# Redesigning a minibinder for a PilZ domain-containing protein

The target was a PilZ domain-containing protein from Desulfobacteraceae.

Target sequence: MDKLQLIKEILNTDAQTDKKISQLIRAAKVCGPDCEKVIQIDERENTRKPVSLRVNINTGKERIMARVEDVSLCGAFINTEKKVHRGEQLAVRLISSTGEEFDFISEVVRVEKSGFGVLIKSISPFQEERFRQFVKQL

Starting binder: HEEEEEEEKDLELVIKAFRKLKKKMRKAKKEGGSSDEIEDLKEILRFILMVFFELANENGLDESPYEDDYLEFIEALNQ

Computed backbone of the complex, before any changes:
């Protein structure tokens, strides 16, 4: 099913259909190669790789320029003095050392003095495979 | 020309879907919707946002005429 057809179905839905659409979106993520389970059961197997990469964050109210200190297929730790809250949804643009950009929507799951950790909730389908290869090669 | 017109039509569909989901989210929160119901709506909204980004991101959103719409999408996820 292409993405625009699913958008058209969203336009014609009620609440029961919303659950079915959400399940289809989630299933597409799970069925991808190396698409980790939404549930992170064992963080030791999803090893965070140390990096020092630029990141642009959009909170809907402001833009934040910061650095990522580690990254995995499922998340990242962002070093900044900017305050955020657990559960906050952020648009994130990660910029690789070669200038390649990866865009995702993430949720703040941990807040610390030096920054915060995010869980990747959605990534652009165009970028998904490129991001997997990028992380794998770190 | 024709590519630009078709792309604008697709963006209009995505924006309409966003506004529908934004209304559903607001209504669900006012009526005390379950956390599962809210999360389902958030998942759909994130999907709509990523499709919007894909269609609108020709040179990034920083100087795009759709930047304000993108900011509105992100804010809706946080309400």
């Amino acid at each position: 099913m292409d993405k625009l057809q699913l958008i058209k179905e969203i336009l014609n839905t009620d609440a029961q259909t919303d659950k079915k659409i959400s399940q289809l979106i989630r299933a597409a993520k799970v069925c991808g190669p190396d698409c980790e389970k939404v549930i992170q059961i064992d963080e030791r197997e999803n090893t965070r790789k140390p990096v020092s990469l630029r990141v642009n964050i959009n909170t809907g109210k402001e833009r934040i320029m910061a650095r990522v200190e580690d990254v995995s297929l499922c998340g990242a730790f962002i070093n900044t003095e900017k305050k955020v809250h657990r559960g906050e949804q952020l648009a994130v643009r990660l910029i690789s050392s070669t200038g390649e950009e990866f865009d995702f929507i993430s949720e703040v799951v941990r807040v610390e003095k030096s920054g915060f950790g995010v869980l990747i909730k959605s990534i652009s389908p165009f970028q998904e495979e490129r991001f997997r290869q990028f992380v794998k090669q770190l | 020309h024709e590519e630009e017109e078709e792309e604008e039509k697709d963006l209009e569909l995505v924006i309409k879907a966003f506004r529908k989901l934004k209304k559903k989210m607001r209504k669900a929160k006012k009526e005390g919707g379950s956390s599962d119901e809210i999360e389902d709506l958030k998942e759909i909204l994130r999907f709509i946002l990523m499709v919007f980004f894909e269609l609108a991101n020709e040179n990034g959103l920083d100087e795009s005429p759709y930047e304000d719409d993108y900011l509105e999408f992100i804010e809706a996820l946080n309400q």

All structures and binding changes were predicted by computation, and none was measured.

## Trial 1

Introducing F53Y and Y70I gave a predicted improvement in binding. On binder helix 2, Y53 lay against target D103 as phenylalanine had, and its hydroxyl may have suited that acidic neighbor. On helix 3, position 70 left target A91 and only grazed N58. Neither replacement was tested alone, and both entered the current lead.

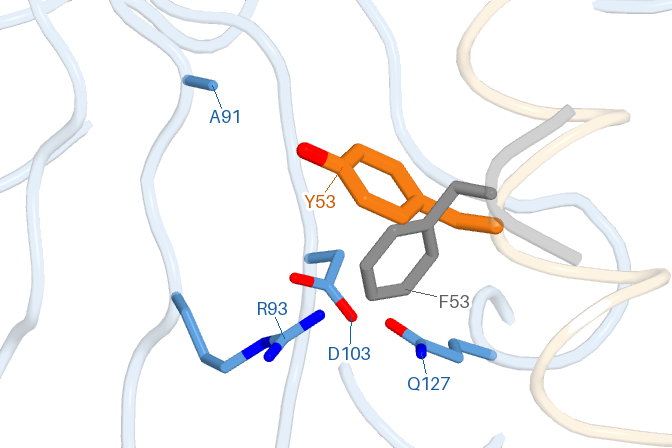
F53Y near target R93 and D103, with the old side chain gray, the new one orange and target residues blue. Here and below, any dashes link polar atoms that lie close in one sampled model; the text goes by what most predictions agree on, which may be fewer bonds.

## Trial 2

Relative to the current lead, K20R, L21A and L41M did not alter the predicted association and were dropped. On helix 1, R20 added hydrogen bonds to the target backbone at I10 and T13. Lost packing may have offset them: the small A21 no longer reached target I10, and M41 only brushed D18.

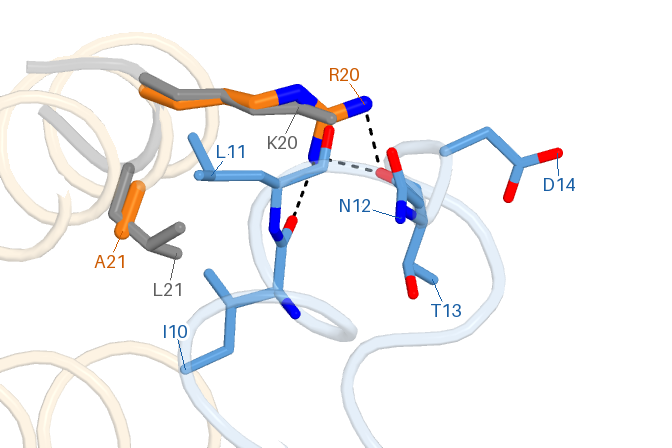
K20R and L21A beside target I10, L11 and T13.

## Trial 3

With K24Q, F47Y and L71F, the binder was predicted to grip better, and it became the current lead. Where leucine had touched only target G60, the broader F71 ring also covered N58, K61 and E62, a plausible source of the gain. Y47 kept target L6 but traded K3, I7 and I25 for A28, while Q24 gave up a salt bridge to target D18.

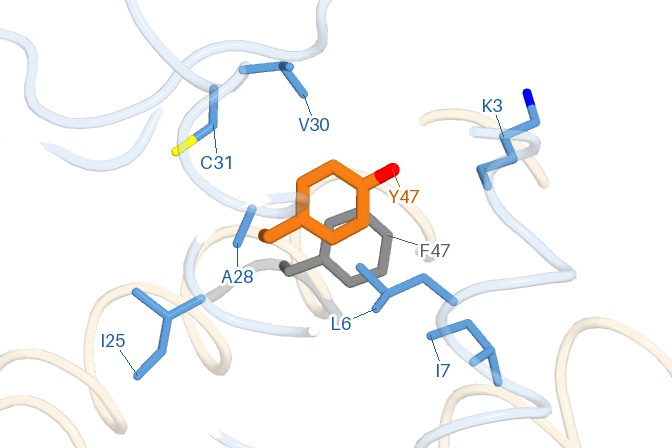
F47Y among target K3, L6, I7, I25 and A28.

## Trial 4

E37R and M50K made the binder inferior to the current lead in predicted binding, so the pair was discarded. R37 gained a salt bridge to target D18, but position 50 lost target F104, I105 and S122. A charged lysine probably fitted this largely nonpolar patch less well than methionine.

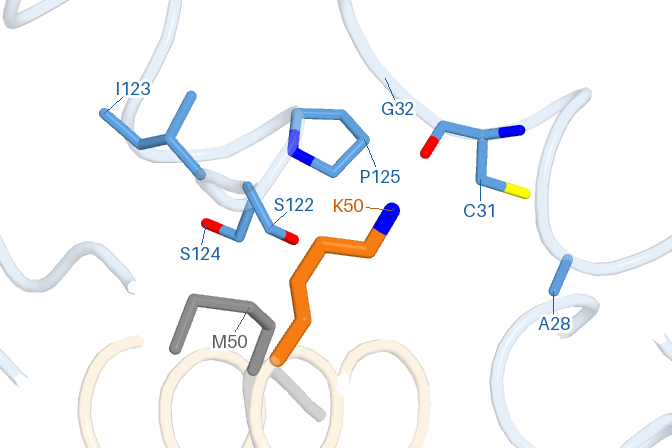
M50K near target S122, I123 and S124.

## Trial 5

What K20R, L21F, Y47T and E54Q did, basically, was leave predicted binding as it was. R20 lost hydrogen bonds to the target backbone, Q54 lost one to S124, and T47 exchanged target L6 and A28 for K3. F21 stayed on target I10 as the binder shifted position. The contacts did not explain why these losses were tolerated, and the current lead stood.

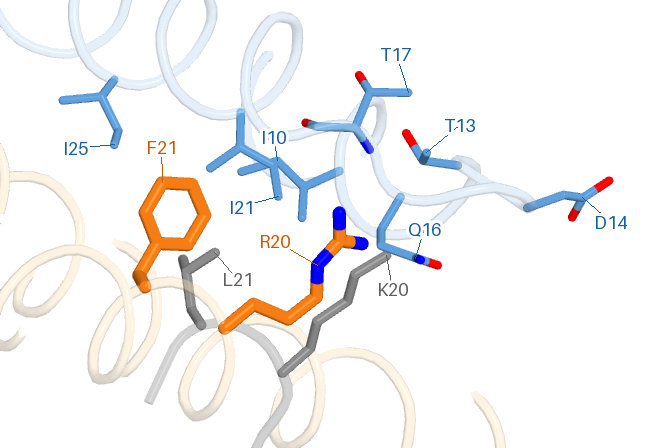
K20R and L21F near target I10 and T17.

## Trial 6

The short version for K16R, S35K, Y47F and F71Y: no predicted change, and nothing kept. R16 settled against target L11, while K35 made no lasting contact. F47 still met target L6, and Y71 retained its predecessor's partners, suggesting that these rings mattered more than their hydroxyls.

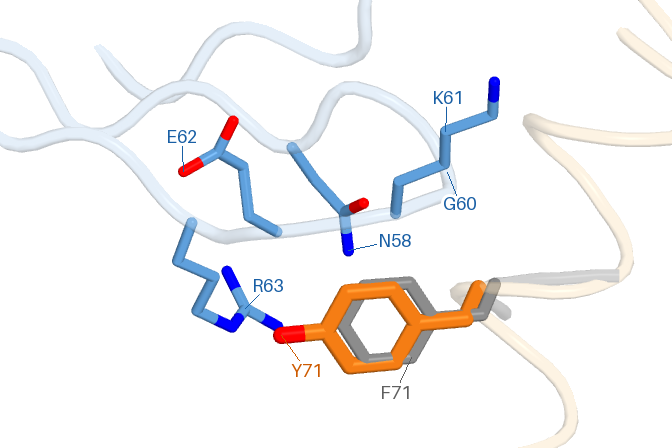
F71Y against target N58, G60, K61 and E62.

## Trial 7

Introducing E37R, D40N, E54D and N57D improved computed binding, and all four joined the current lead. Unlike glutamate, R37 paired with the target's acidic D18 and hydrogen-bonded to the Q16 backbone. N40 and D54 kept their earlier partners, and D57 sat clear of the target. The charge reversal thus seemed the likeliest contributor, which also cast suspicion on M50K in trial 4.

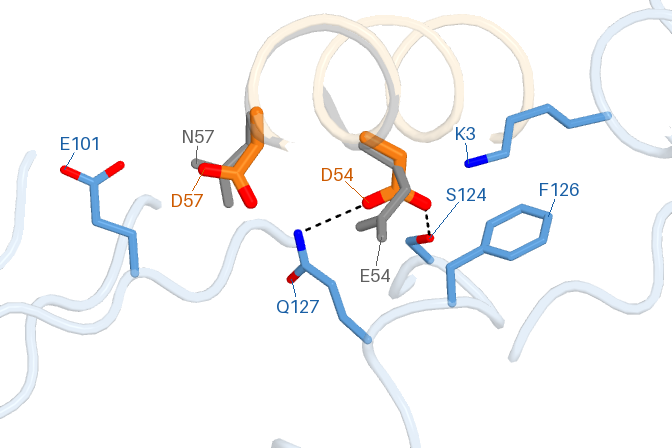
E54D and N57D near target E101, S124, F126 and Q127.

## Trial 8

Relative to the current lead, V51P, Y53F and F71Y greatly weakened the predicted association and were rejected. All three positions kept their partners, including target K3 for P51, so contacts explained little. Proline lacks the backbone hydrogen needed for helical bonding and may have destabilized helix 2.

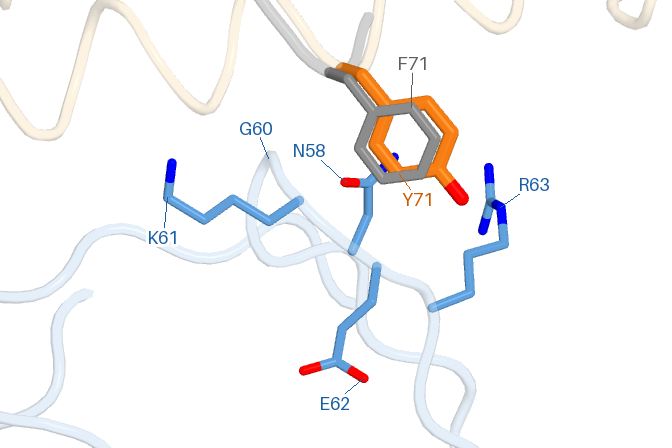
F71Y beside target N58 and G60 through R63.

## Trial 9

With I44F, R46W and E58D, the modelled grip was far worse, and the current lead stayed. W46 lost arginine's hydrogen bond to target Q89, and the shorter D58 lost the salt bridge to target K3. The bulkier F44 exchanged target L24 for D18 and S22, perhaps contributing to the binder's shifted placement.

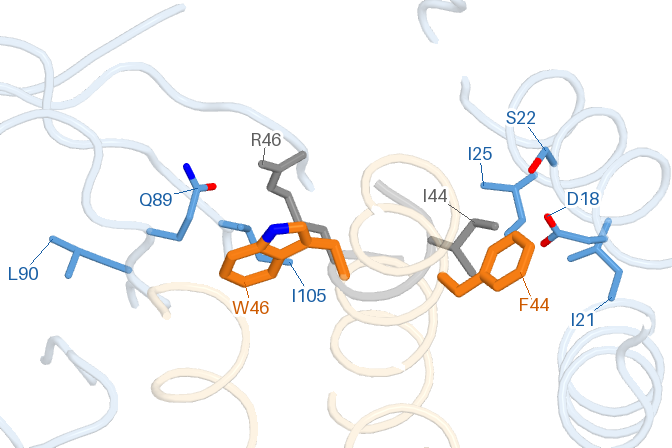
R46W and I44F near target I21, I25, Q89 and I105.

## Trial 10

K16A, L49E and Y53L made the binder far inferior in predicted binding and were set aside. A16 nearly let go of target L11, and L53 lost target D103. E49 scarcely reached target I105, where leucine had packed, plausibly because a carboxylate is a poor partner for a hydrocarbon side chain.

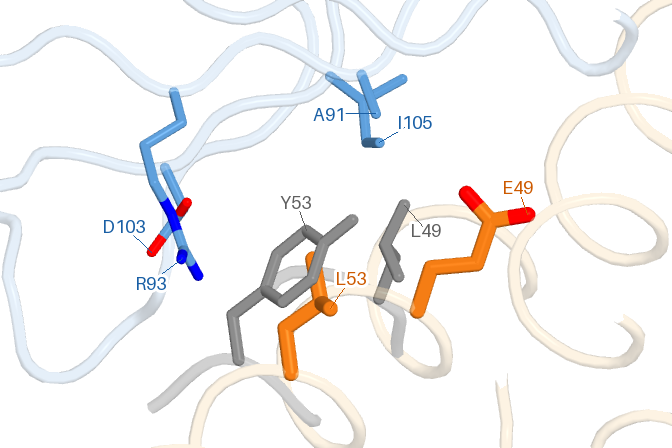
Y53L and L49E near target D103 and I105.

## Trial 11

What M50W and I74N did was sharply reduce predicted binding, so neither was kept. The large W50 moved off target D103 and F104 toward P125 and F126, while binder R46 lost its bond to target Q89. The polar N74 lost target T59 and G60. Crowding at 50, poorer packing at 74, or both could have been responsible.

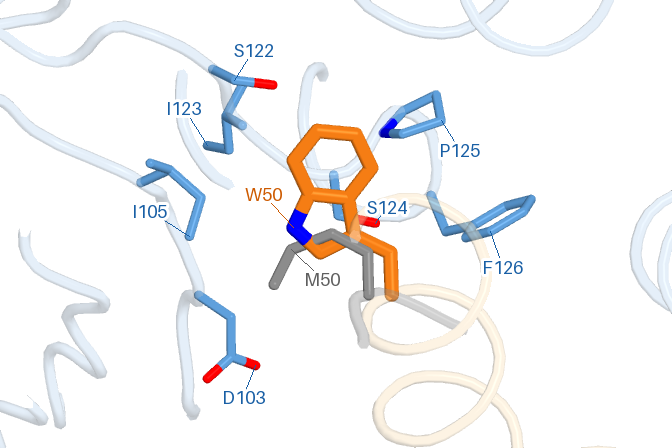
M50W among target I105, I123, P125 and F126.

## Trial 12

The short version for R46D, Y47M and Y53R: much worse predicted binding, and no new lead. The binder could not be placed reliably, leaving its new contacts unknown. Reversing the charge beside target Q89 while removing the rings on target L6 and D103 may have disturbed too much at once.

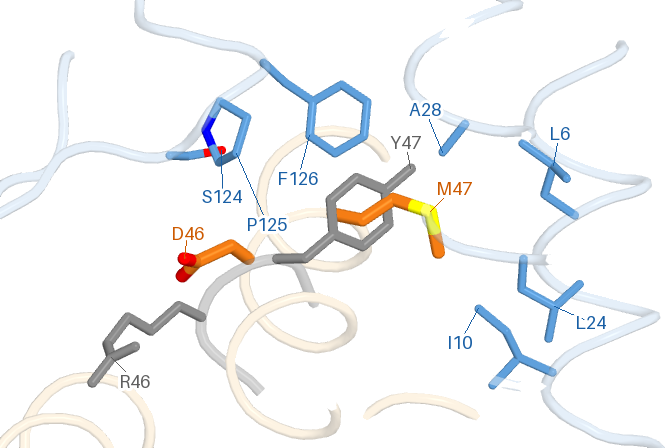
R46D and Y47M in an uncertain placement, with target L6, A28 and F126.

## Trial 13

Introducing Y53W and E75Q brought no real shift in computed binding, and neither was retained. W53 spread from target D103 onto A91, F104 and I105, and Q75 hydrogen-bonded to the target's G60 backbone. Losses elsewhere, including the bond from binder R37 to target Q16, may have cancelled these gains.

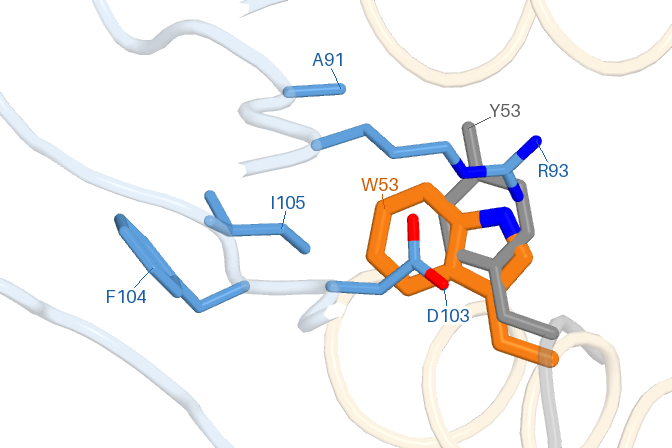
Y53W against target A91, D103, F104 and I105.

## Trial 14

Relative to the current lead, L13V and L55Q left the predicted association about the same and were dropped. The smaller V13 still rested on target L11, while position 55 moved from target K3 to L4. Neither leucine appeared essential.

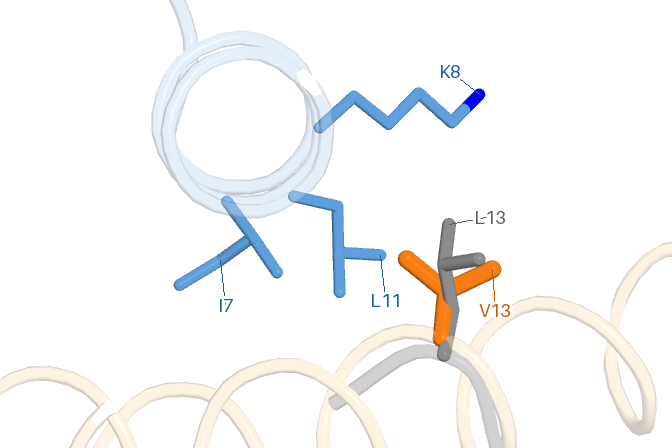
L13V near target I7, K8 and L11.

## Trial 15

With D10N, F73M and I74V, the binder was predicted to grip better and became the current lead. N10 stayed on target L4, M73 remained off the interface, and V74 lost target A91, so their own contacts did not explain the gain. It may have been indirect: binder D54 gained a salt bridge to target K3, and binder F71 reached target R63.

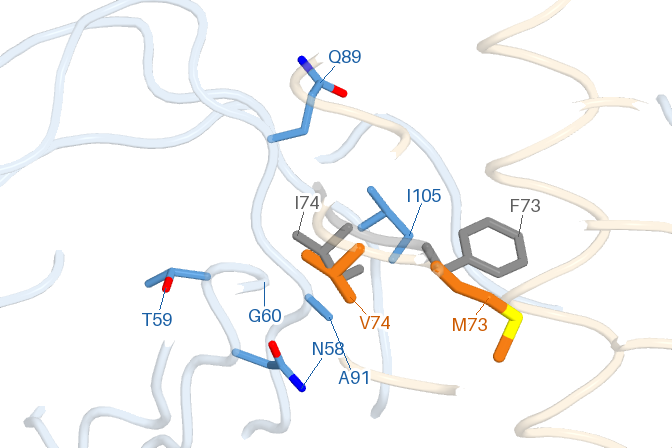
I74V and F73M near target N58, T59, G60 and A91.

## Trial 16

Q24R, E43T, Y47F and E63I made the binder inferior to the current lead in predicted binding and were not adopted. R24 gained a salt bridge to target D18, and T43 a hydrogen bond to target R26. However, the nonpolar I63 lost the binder loop's salt bridge to target R93, and F47 traded target A28 and C31 for I25. These losses perhaps outweighed the gains.

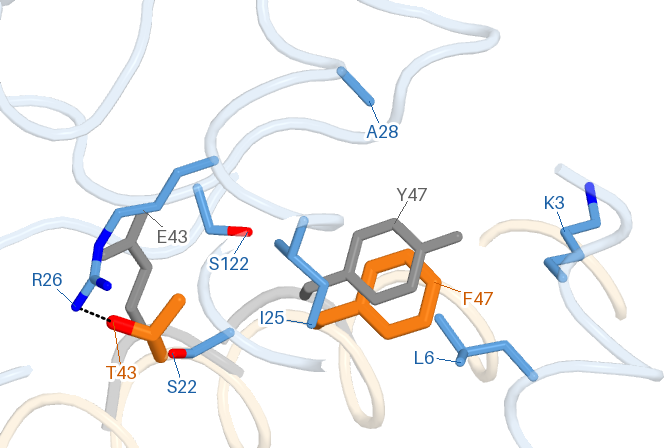
Y47F and E43T near target L6, I25, R26 and A28.

## The final design and what the predictions favored

The best design came from trial 15 and also carried the replacements from trials 1, 3 and 7. Its predicted binding was far better than the starting binder's.

Final binder: HEEEEEEEKNLELVIKAFRKLKKQMRKAKKEGGSSDRIENLKEILRYILMVFYDLADENGLDESPYEDDIFEMVEALNQ

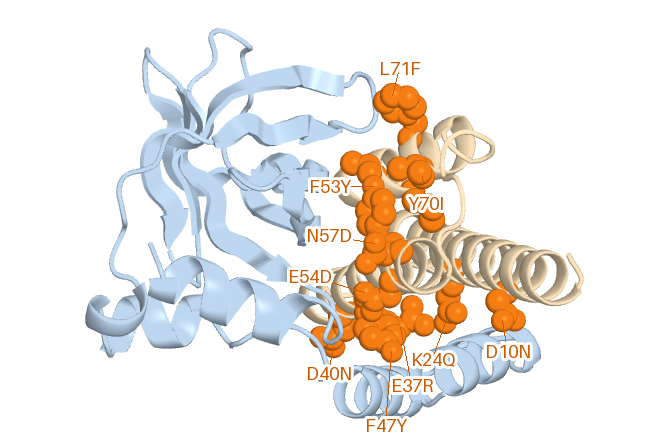
The final complex, with the target pale blue, the binder pale orange and side chains that differ from the start as orange spheres.

The predictions favored a nonpolar center: binder A17 and I48 on target I7 and I10, I44 on target I21, L24 and I25, and L49 and M50 on target I105. They also favored aromatic rings at binder positions 47, 53 and 71, facing target L6, D103 and the N58 to R63 stretch, respectively, although threonine at 47 was tolerated in one combination.

Around that center, they favored complementary charges: binder R37 with target D18, D54 and E58 with target K3, and E63 with target R93. Long basic side chains at binder positions 20 and 46 supplied hydrogen bonds.

Because replacements came in groups, the warnings remained inferences. The predictions argued against proline within helix 2, charge at binder positions 49 or 50, bulky rings at 44, 46 or 50, an acid at 46, and a polar side chain at 74.